# Redesigning a Three-Helix Minibinder Against Shikimate Kinase

The target is shikimate kinase from Bacilli.

Target sequence: MHDKNIVLIGFMGTGKTSVGKKLAARLNREFVDIDEVIEKEFGMPPTEIFKTYGEKTFRQKEKEVIERYCQHSGKVLSLGGGAFLQEEVKKITLEKCFVIFLDISWEIWKERIPRLISTRPVLQGKTLEETEELFRFRQTIYNDYHLKIDTDRKSVDEVTEEIVQKIQL

Starting minibinder sequence: KKMSKTDILFLADMMEFYVYEAVQDFKSDSDDDDDDVFLTDEEIDDLFDEFIELFGKQYESFDDEDRSFFYNYFKSLVLFFQSQ

Backbone model:
Amino acid sequence: MHDKNIVLIGFMGTGKTSVGKKLAARLNREFVDIDEVIEKEFGMPPTEIFKTYGEKTFRQKEKEVIERYCQHSGKVLSLGGGAFLQEEVKKITLEKCFVIFLDISWEIWKERIPRLISTRPVLQGKTLEETEELFRFRQTIYNDYHLKIDTDRKSVDEVTEEIVQKIQL
Amino acid sequence: KKMSKTDILFLADMMEFYVYEAVQDFKSDSDDDDDDVFLTDEEIDDLFDEFIELFGKQYESFDDEDRSFFYNYFKSLVLFFQSQ
């Protein structure tokens, strides 16, 4: 019987927090949002830490919090979108936890922005191509995981149930 | 010279936090529960200028080419989070 922490990685817009909460409830586990822990312990939200003390300070705190939670078991953890930029975080998480990547495609991303594009020429043609480039580059940080779930056109409940079924096997 | 790959990704990550918070604050300031309340182009541009002033300047290699590149992504984030 496997009770390692389950760690959710992926872009913020994949429903990571919503899926994480429902998954934790479904598995009778505690849900922990690592960014919220950082905020509570540091006394300010991540954007303010970065503004006031800089990137290195935020990343040091992020690493410390994640390493601490990786020493425990039986939780569902949601990591910040940039946590896997830190190689040490990636290594310990993959070693100690079960890492699930919640993937969203460029096609879904593009669908979410077109209802304003017809009045917003900046994102048409060349501009849209550059946006896709950064989107795809952003996704490369999630290249290591134990399980990938494609979230395209799936509800939070559908994604959660798919995870539950796949981790039982 | 140019921003490193890692610096680009870290700045994009902070941009995502900033934009998410700004969109949530914009929604919470509405008196009505209106799903179609959207930031204007001018408001988006103002938020972007603020973001760059606060966070982009932390990267000494950040230049006008980076500014243009990040603007496109910034605007797409606003549109994406507003559609949620």
């Amino acid at each position: 019987m496997h009770d390692k922490n389950i760690v959710l990685i992926g872009f913020m817009g994949t429903g990571k927090t919503s899926v994480g909460k429902k998954l934790a409830a479904r598995l009778n586990r505690e849900f922990v949002d690592i960014d919220e822990v950082i905020e509570k312990e540091f006394g300010m939200p991540p954007t303010e830490i970065f503004k006031t003390y800089g990137e290195k300070t935020f990343r040091q705190k992020e690493k410390e919090v994640i390493e601490r939670y990786c020493q425990h078991s039986g939780k569902v953890l949601s990591l910040g979108g940039g946590a896997f930029l830190q190689e040490e975080v990636k290594k310990i998480t993959l070693e100690k936890c079960f890492v699930i990547f919640l993937d969203i495609s460029w096609e879904i991303w593009k669908e979410r922005i077109p209802r304003l594009i017809s009045t917003r020429p900046v994102l048409q043609g060349k501009t849209l191509e550059e946006t896709e480039e950064l989107f795809r580059f952003r996704q490369t940080i999630y290249n290591d995981y134990h399980l990938k779930i494609d979230t395209d056109r799936k509800s939070v409940d559908e994604v959660t149930e798919e995870i539950v079924q796949k981790i039982q096997l | 010279k140019k921003m490193s790959k890692t610096d680009i990704l870290f700045l994009a990550d902070m941009m995502e936090f900033y934009v998410y918070e700004a969109v949530q604050d914009f929604k919470s300031d509405s008196d009505d529960d209106d799903d179609d309340v959207f930031l204007t182009d001018e408001e988006i541009d103002d938020l972007f200028d603020e973001f760059i002033e606060l966070f982009g300047k932390q990267y000494e290699s950040f230049d006008d080419e980076d500014r243009s590149f990040f603007y496109n992504y910034f605007k797409s984030l606003v549109l994406f989070f507003q559609s949620q």

None of these proteins was made or tested; the structures and binding effects described here are all computed.

1. The first trial made two mutations in the starting design, Leu54Ile in helix 2 and Asn72Ser in helix 3. Predicted affinity was essentially unchanged, and the starting design remained the working design. Leu54 had packed against the target's Lys51, and Ile54 did the same. Asn72 had packed on target Thr127 and hydrogen-bonded to Glu130. Ser72 lost the packing but kept the hydrogen bond, and its backbone formed another with Thr131. The new bond may have offset the lost packing.

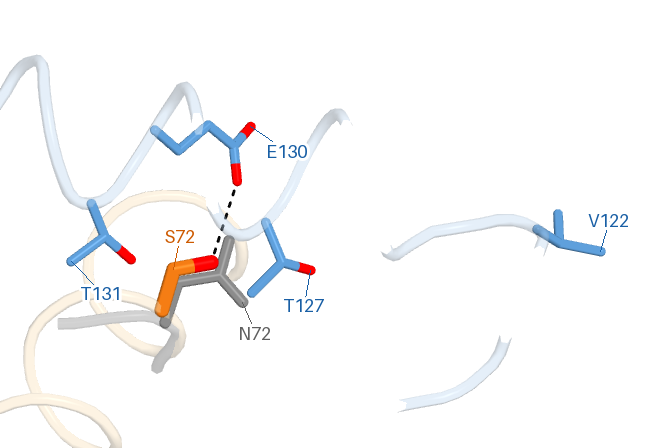
Close-up of Asn72Ser, with the old side chain in gray, the new one in orange and target residues including Thr127, Glu130 and Thr131 in blue. Only one of the repeated predictions is pictured each time, with dashes for its possible hydrogen bonds; some don't hold up in repeat predictions, and the text doesn't count them.

2. Trial 2 combined Tyr18Ser in helix 1 with Leu77Thr in helix 3. The pair was predicted to destabilize the complex severely, so the working design was kept. Tyr18 had made only slight contact with the target's Thr47, whereas Leu77 had packed on Phe11 and Trp109. The variant's binding mode could not be modelled with confidence, so its new contacts are unknown. Threonine is smaller and more polar than leucine, which probably suits a greasy contact less well, but the trial does not separate the two mutations.

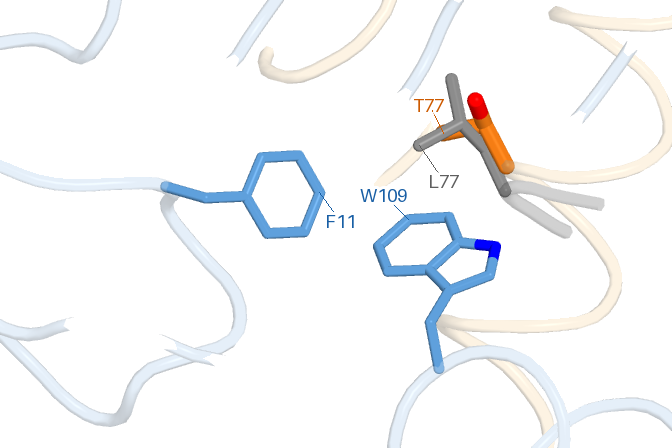
Close-up of Leu77Thr, with the variant laid onto the earlier design's pose beside target residues Phe11 and Trp109.

3. In trial 3, Glu16Lys in helix 1 was joined by Asn72His in helix 3. The result was far inferior by the score, and neither mutation was carried forward. Glu16 had packed on the target's Phe11 and formed a salt bridge with Arg138; Asn72 had its contacts with Thr127 and Glu130. Again the model gave no trustworthy placement for the variant. Lysine would put a positive charge where a negative one had paired with an arginine, a likely source of harm, though the share due to His72 is unknown.

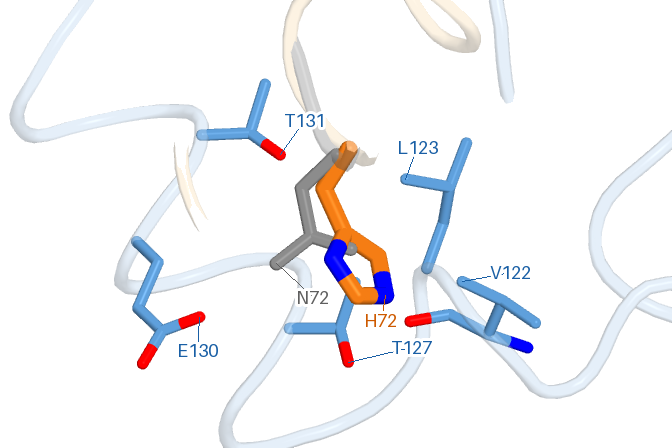
Close-up of Asn72His, with the variant laid onto the earlier design's pose near target residues Thr127, Glu130 and Thr131.

4. Trial 4 tested a single mutation in helix 3, Phe80Trp. Its predicted effect was neutral, and the working design stayed as it was. Phe80 had packed on the target's Phe11, Gly13, Ile104, Trp109 and Arg112. Trp80 kept all of these neighbors except Gly13. One large aromatic side chain had replaced another, which probably explains why so little changed.

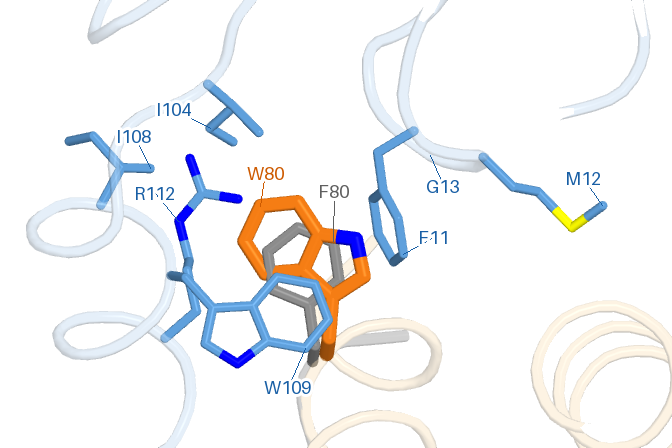
Close-up of Phe80Trp, with target residues including Phe11, Ile104, Trp109 and Arg112.

5. The mutation in trial 5 was Phe17Tyr, in helix 1. Its predicted effect was positive, and the variant became the new working design. Phe17 had packed on the target's Met12, Asp35 and Pro46. Tyr17 held those contacts, added packing on Phe50 and Phe58, and formed a hydrogen bond with Asp35. Nearby, the binder's Glu21 also gained contacts with Thr47. Tyrosine keeps the aromatic ring and adds a hydroxyl group, so it could plausibly satisfy both the greasy neighbors and the polar aspartate.

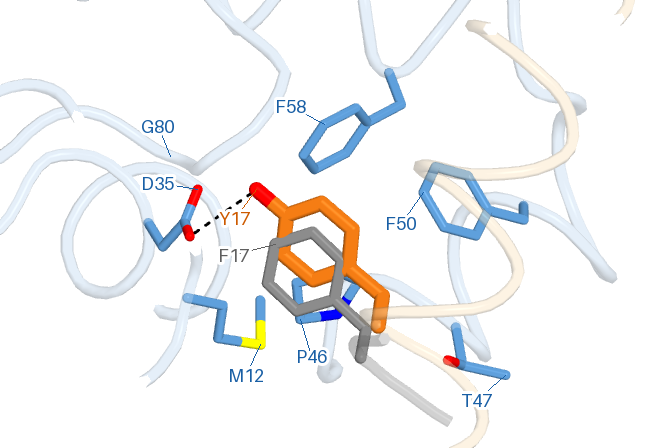
Close-up of Phe17Tyr, with target residues including Met12, Asp35, Pro46, Phe50 and Phe58.

6. Trial 6 paired Asp13Ala in helix 1 with Gln84Lys in the loop at the end of the chain. Predicted affinity was lower, and the working design, now carrying Tyr17, was retained. Asp13 had formed salt bridges with the target's Arg59 and Arg138 and a hydrogen bond to the backbone of Gly82. Ala13 kept only faint contact with Gly82 and Arg138. Residue 84 touched the target weakly before and after. Losing a charge that faced two arginines is the likelier cause, although Gln84Lys was not tested alone.

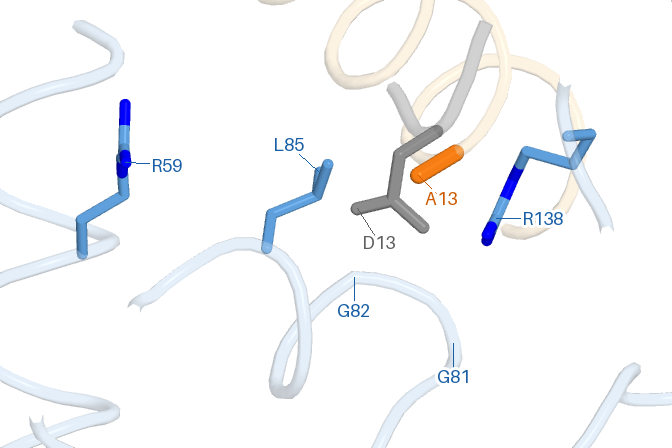
Close-up of Asp13Ala, with target residues including Arg59, Gly82 and Arg138.

7. Trial 7 brought together Leu9Phe in helix 1 and Gln84Val in the terminal loop. The variant was inferior by the score and was set aside. Leu9 had packed on the target's Leu85, Phe137, Arg138 and Ile141, and Phe9 packed on the same four residues. Val84 gained packing on Arg112, while Glu16 lost its packing on Arg138. These contacts do not clearly explain the result. The bulkier ring may fit this pocket less comfortably, but neither mutation was isolated.

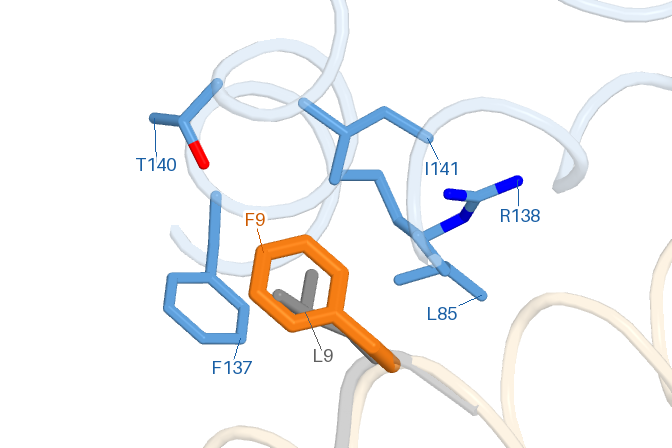
Close-up of Leu9Phe, with target residues including Leu85, Phe137, Arg138 and Ile141.

8. Trial 8 made one mutation in helix 3, Ser76Ala. The score barely distinguished it from the working design, which was left unchanged. Ser76 had packed on the target's Trp109 and Ile113; Ala76 kept only Trp109. Around it, the binder's Phe38 gained packing on Ile117, while Lys75 lost Leu116 and Leu77 lost Trp109. Both side chains are small, which fits the modest rearrangement, and the gains and losses may roughly have cancelled.

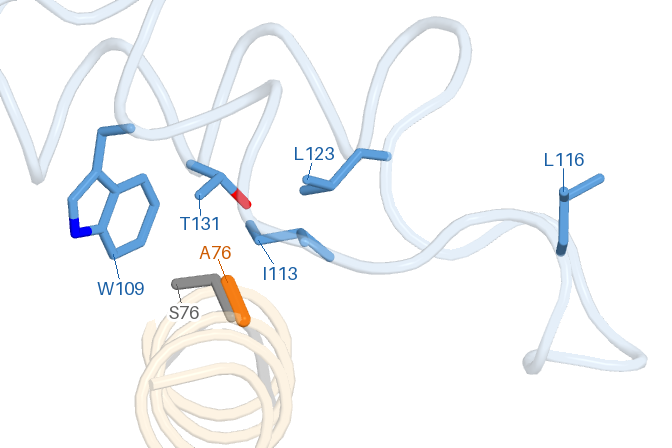
Close-up of Ser76Ala, with target residues including Trp109 and Ile113.

9. Trial 9 returned to position 80 in helix 3 with Phe80His. The mutation was predicted to destabilize the complex and was not kept. Phe80 had packed on the target's Phe11, Ile104, Trp109 and Arg112. His80 packed instead on Met12 and Ile113 and hydrogen-bonded to the backbone of Arg112. Histidine is smaller and more polar than phenylalanine or the tryptophan of trial 4, so it probably fills this largely greasy site less well, and the new hydrogen bond did not make up for that.

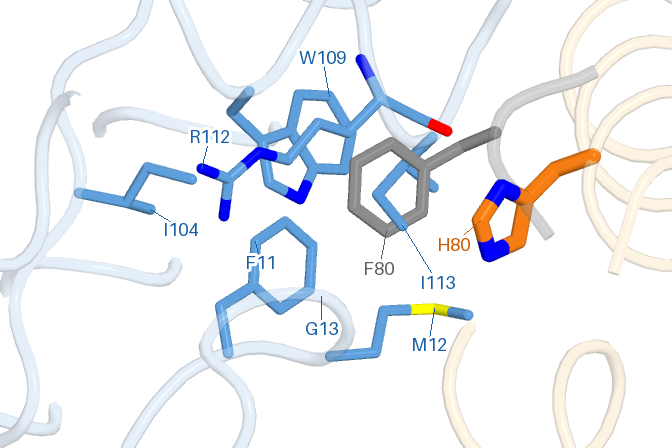
Close-up of Phe80His, with target residues including Phe11, Met12, Trp109, Arg112 and Ile113.

10. Trial 10 joined Asp41Leu in helix 2 to Gln84Leu in the terminal loop. Predicted affinity was about level with that of the working design, which stayed in place. Asp41 had formed a salt bridge with the target's Arg115; Leu41 packed on Ile117 and Arg120 instead. Residue 84 still only grazed Gly13 and Arg112. Elsewhere, Asn72 lost its hydrogen bond to Glu130, while Lys75 gained one to the backbone of Val122. The new greasy packing may have compensated for the lost charge pair.

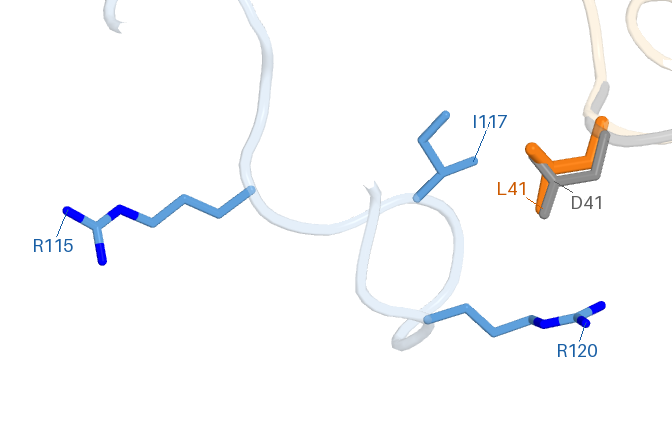
Close-up of Asp41Leu, with target residues Arg115, Ile117 and Arg120.

11. Trial 11 put two helix 3 mutations together, Asn72Ser and Ser76Ala. Their combined predicted effect was negligible, and the working design was unchanged. As in trial 1, Ser72 gave up packing on the target's Thr127, kept its hydrogen bond to Glu130 and formed a backbone hydrogen bond with Thr131. Ala76 again packed on Trp109 but not Ile113. Tyr17 also lost its packing on Met12. Small side chains seem to be tolerated at both positions, even together.

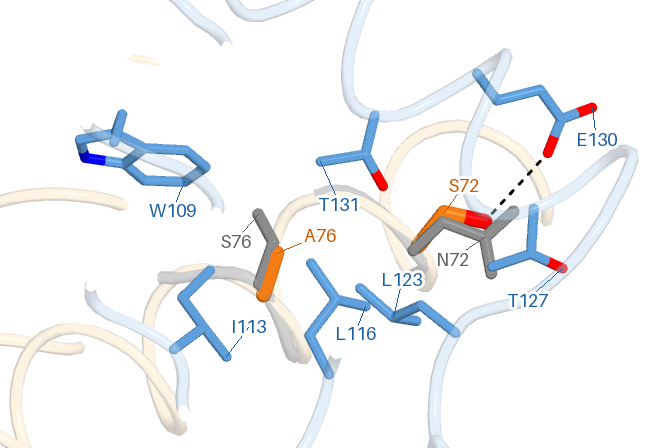
Close-up of Asn72Ser and Ser76Ala, with target residues including Trp109, Ile113, Thr127, Glu130 and Thr131.

12. Trial 12 changed two more helix 3 residues, with Tyr73Ile and Ser83Trp. The predicted effect was negative, so neither was carried forward. Tyr73 had packed on the target's Leu134 and Phe135; Ile73 kept only Leu134. Residue 83 moved from packing on Arg112 to packing on Pro114. Leu9 also lost Ile141, and Phe69 lost Leu134. Loss of the aromatic ring at position 73 may have weakened this patch, but the bulky Trp83 could equally be to blame.

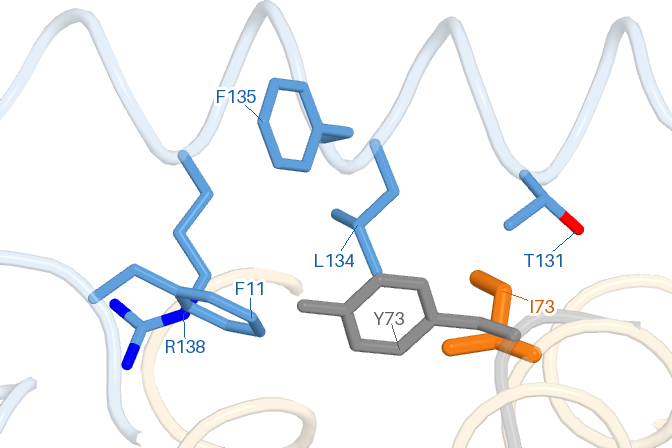
Close-up of Tyr73Ile, with target residues including Leu134 and Phe135.

13. The mutations in trial 13 were Ala12Glu in helix 1 and Ser76Lys in helix 3. Predicted affinity was much lower, and the working design was retained. Ala12 had made slight contact with the target's Arg138, and Ser76 had packed on Trp109 and Ile113. No reliable interface was modelled for the variant. A long, charged lysine is probably a poor match for the greasy surroundings of position 76, where alanine had been tolerated, but the contribution of Glu12 cannot be separated.

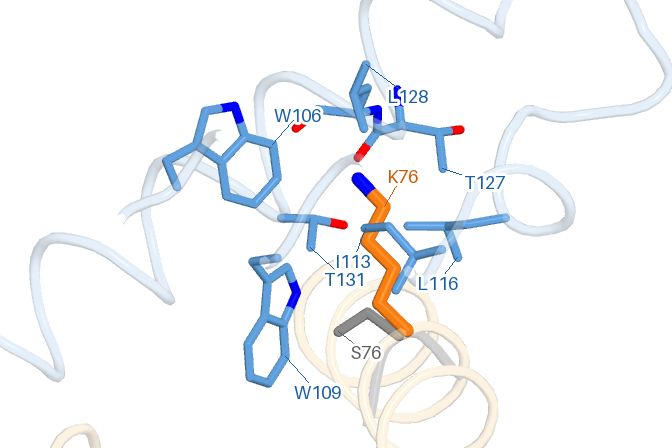
Close-up of Ser76Lys, with the variant laid onto the earlier design's pose near target residues including Trp109 and Ile113.

14. Trial 14 tested Ser83Asn, near the end of helix 3. By the score it was neither superior nor inferior in any meaningful way, and it was not adopted. Ser83 had packed on the target's Arg112; Asn83 formed a hydrogen bond to that residue's backbone. One modest polar contact had apparently replaced another modest contact.

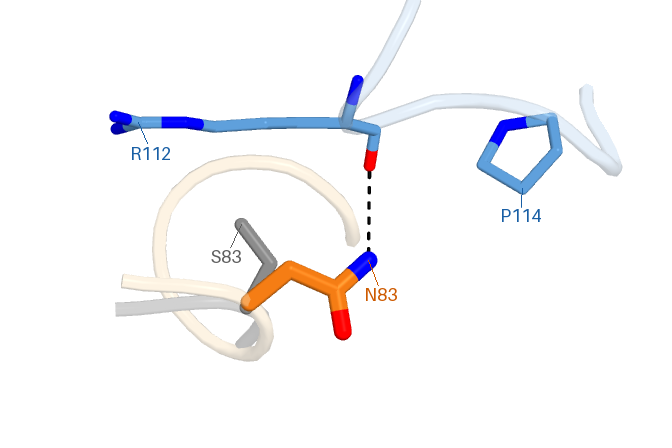
Close-up of Ser83Asn, with target residues Arg112 and Pro114.

15. Trial 15 shortened an acidic side chain in helix 1 with Glu16Asp. The complex was predicted to be neither stabilized nor destabilized appreciably, and the working design stood. Glu16 had packed on the target's Phe11 and Arg138 and formed a salt bridge with Arg138. Asp16 packed on Met12 instead but preserved the salt bridge. Keeping the negative charge opposite the arginine probably mattered more than the side chain's length.

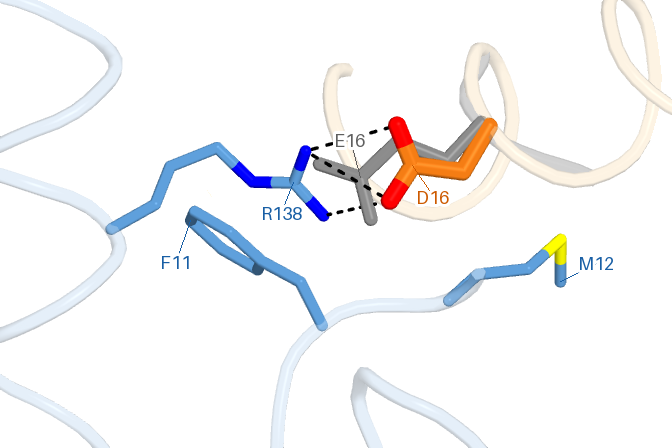
Close-up of Glu16Asp, with target residues Phe11, Met12 and Arg138.

16. Trial 16 combined Phe10Arg in helix 1 with Ser76Ala in helix 3. The pair was predicted to stabilize the complex, and both mutations entered the working design. Phe10 had packed on the target's Glu55, Arg59 and Leu85. Arg10 gave up the last two but formed a salt bridge with Glu55. Ala76 kept Trp109 and exchanged Ile113 for Leu123. Since Ser76Ala alone had made little difference in trial 8, the new charge pair is the likelier source of the gain, though the two may have acted together.

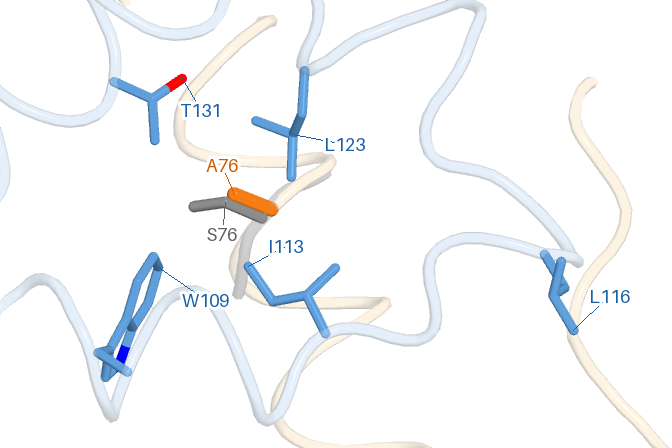
Close-up of Ser76Ala, with target residues including Trp109, Ile113 and Leu123.

The overall best was the design that came out of trial 16, which differs from the starting design by Phe17Tyr, Phe10Arg and Ser76Ala.

Final design sequence: KKMSKTDILRLADMMEYYVYEAVQDFKSDSDDDDDDVFLTDEEIDDLFDEFIELFGKQYESFDDEDRSFFYNYFKALVLFFQSQ

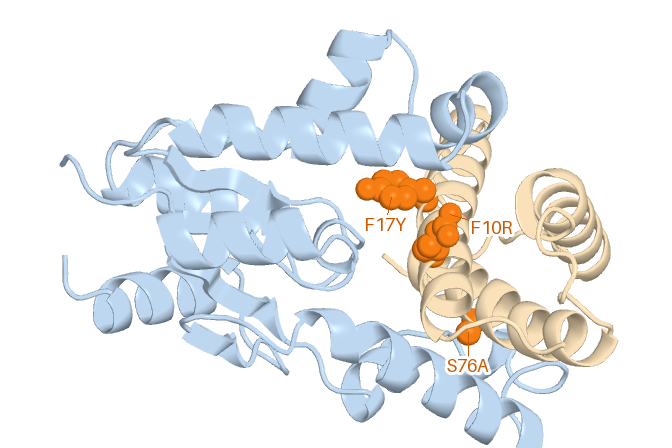
The whole final complex, with the target in pale blue, the binder in pale orange and the side chains that differ from the start shown as orange spheres.

**What this target wants from a binder**

The predictions favor a helix 1 that matches charge with charge. Position 16 should be acidic, facing the target's Arg138: aspartate served as well as glutamate, while lysine appeared in a pair that fared far worse. Asp13, opposite Arg59 and Arg138, also seems worth keeping, and arginine at position 10 probably suits Glu55. Position 17 favors tyrosine, which combines greasy packing with a hydrogen bond to Asp35. Leucine is the safer choice at position 9, though the evidence comes from a pair.

In helix 3, position 80 needs a large, greasy aromatic side chain beside Phe11 and Trp109; histidine was worse. Leu77 and Tyr73 are probably best left alone, although their replacements were tested only in pairs. Position 76 accepts a small side chain, and lysine there is a likely risk. Position 72 tolerates serine, and position 83 tolerates asparagine. Above all, the predictions advise against reversing a charge that faces an arginine or placing polar groups in the greasy contacts around Trp109.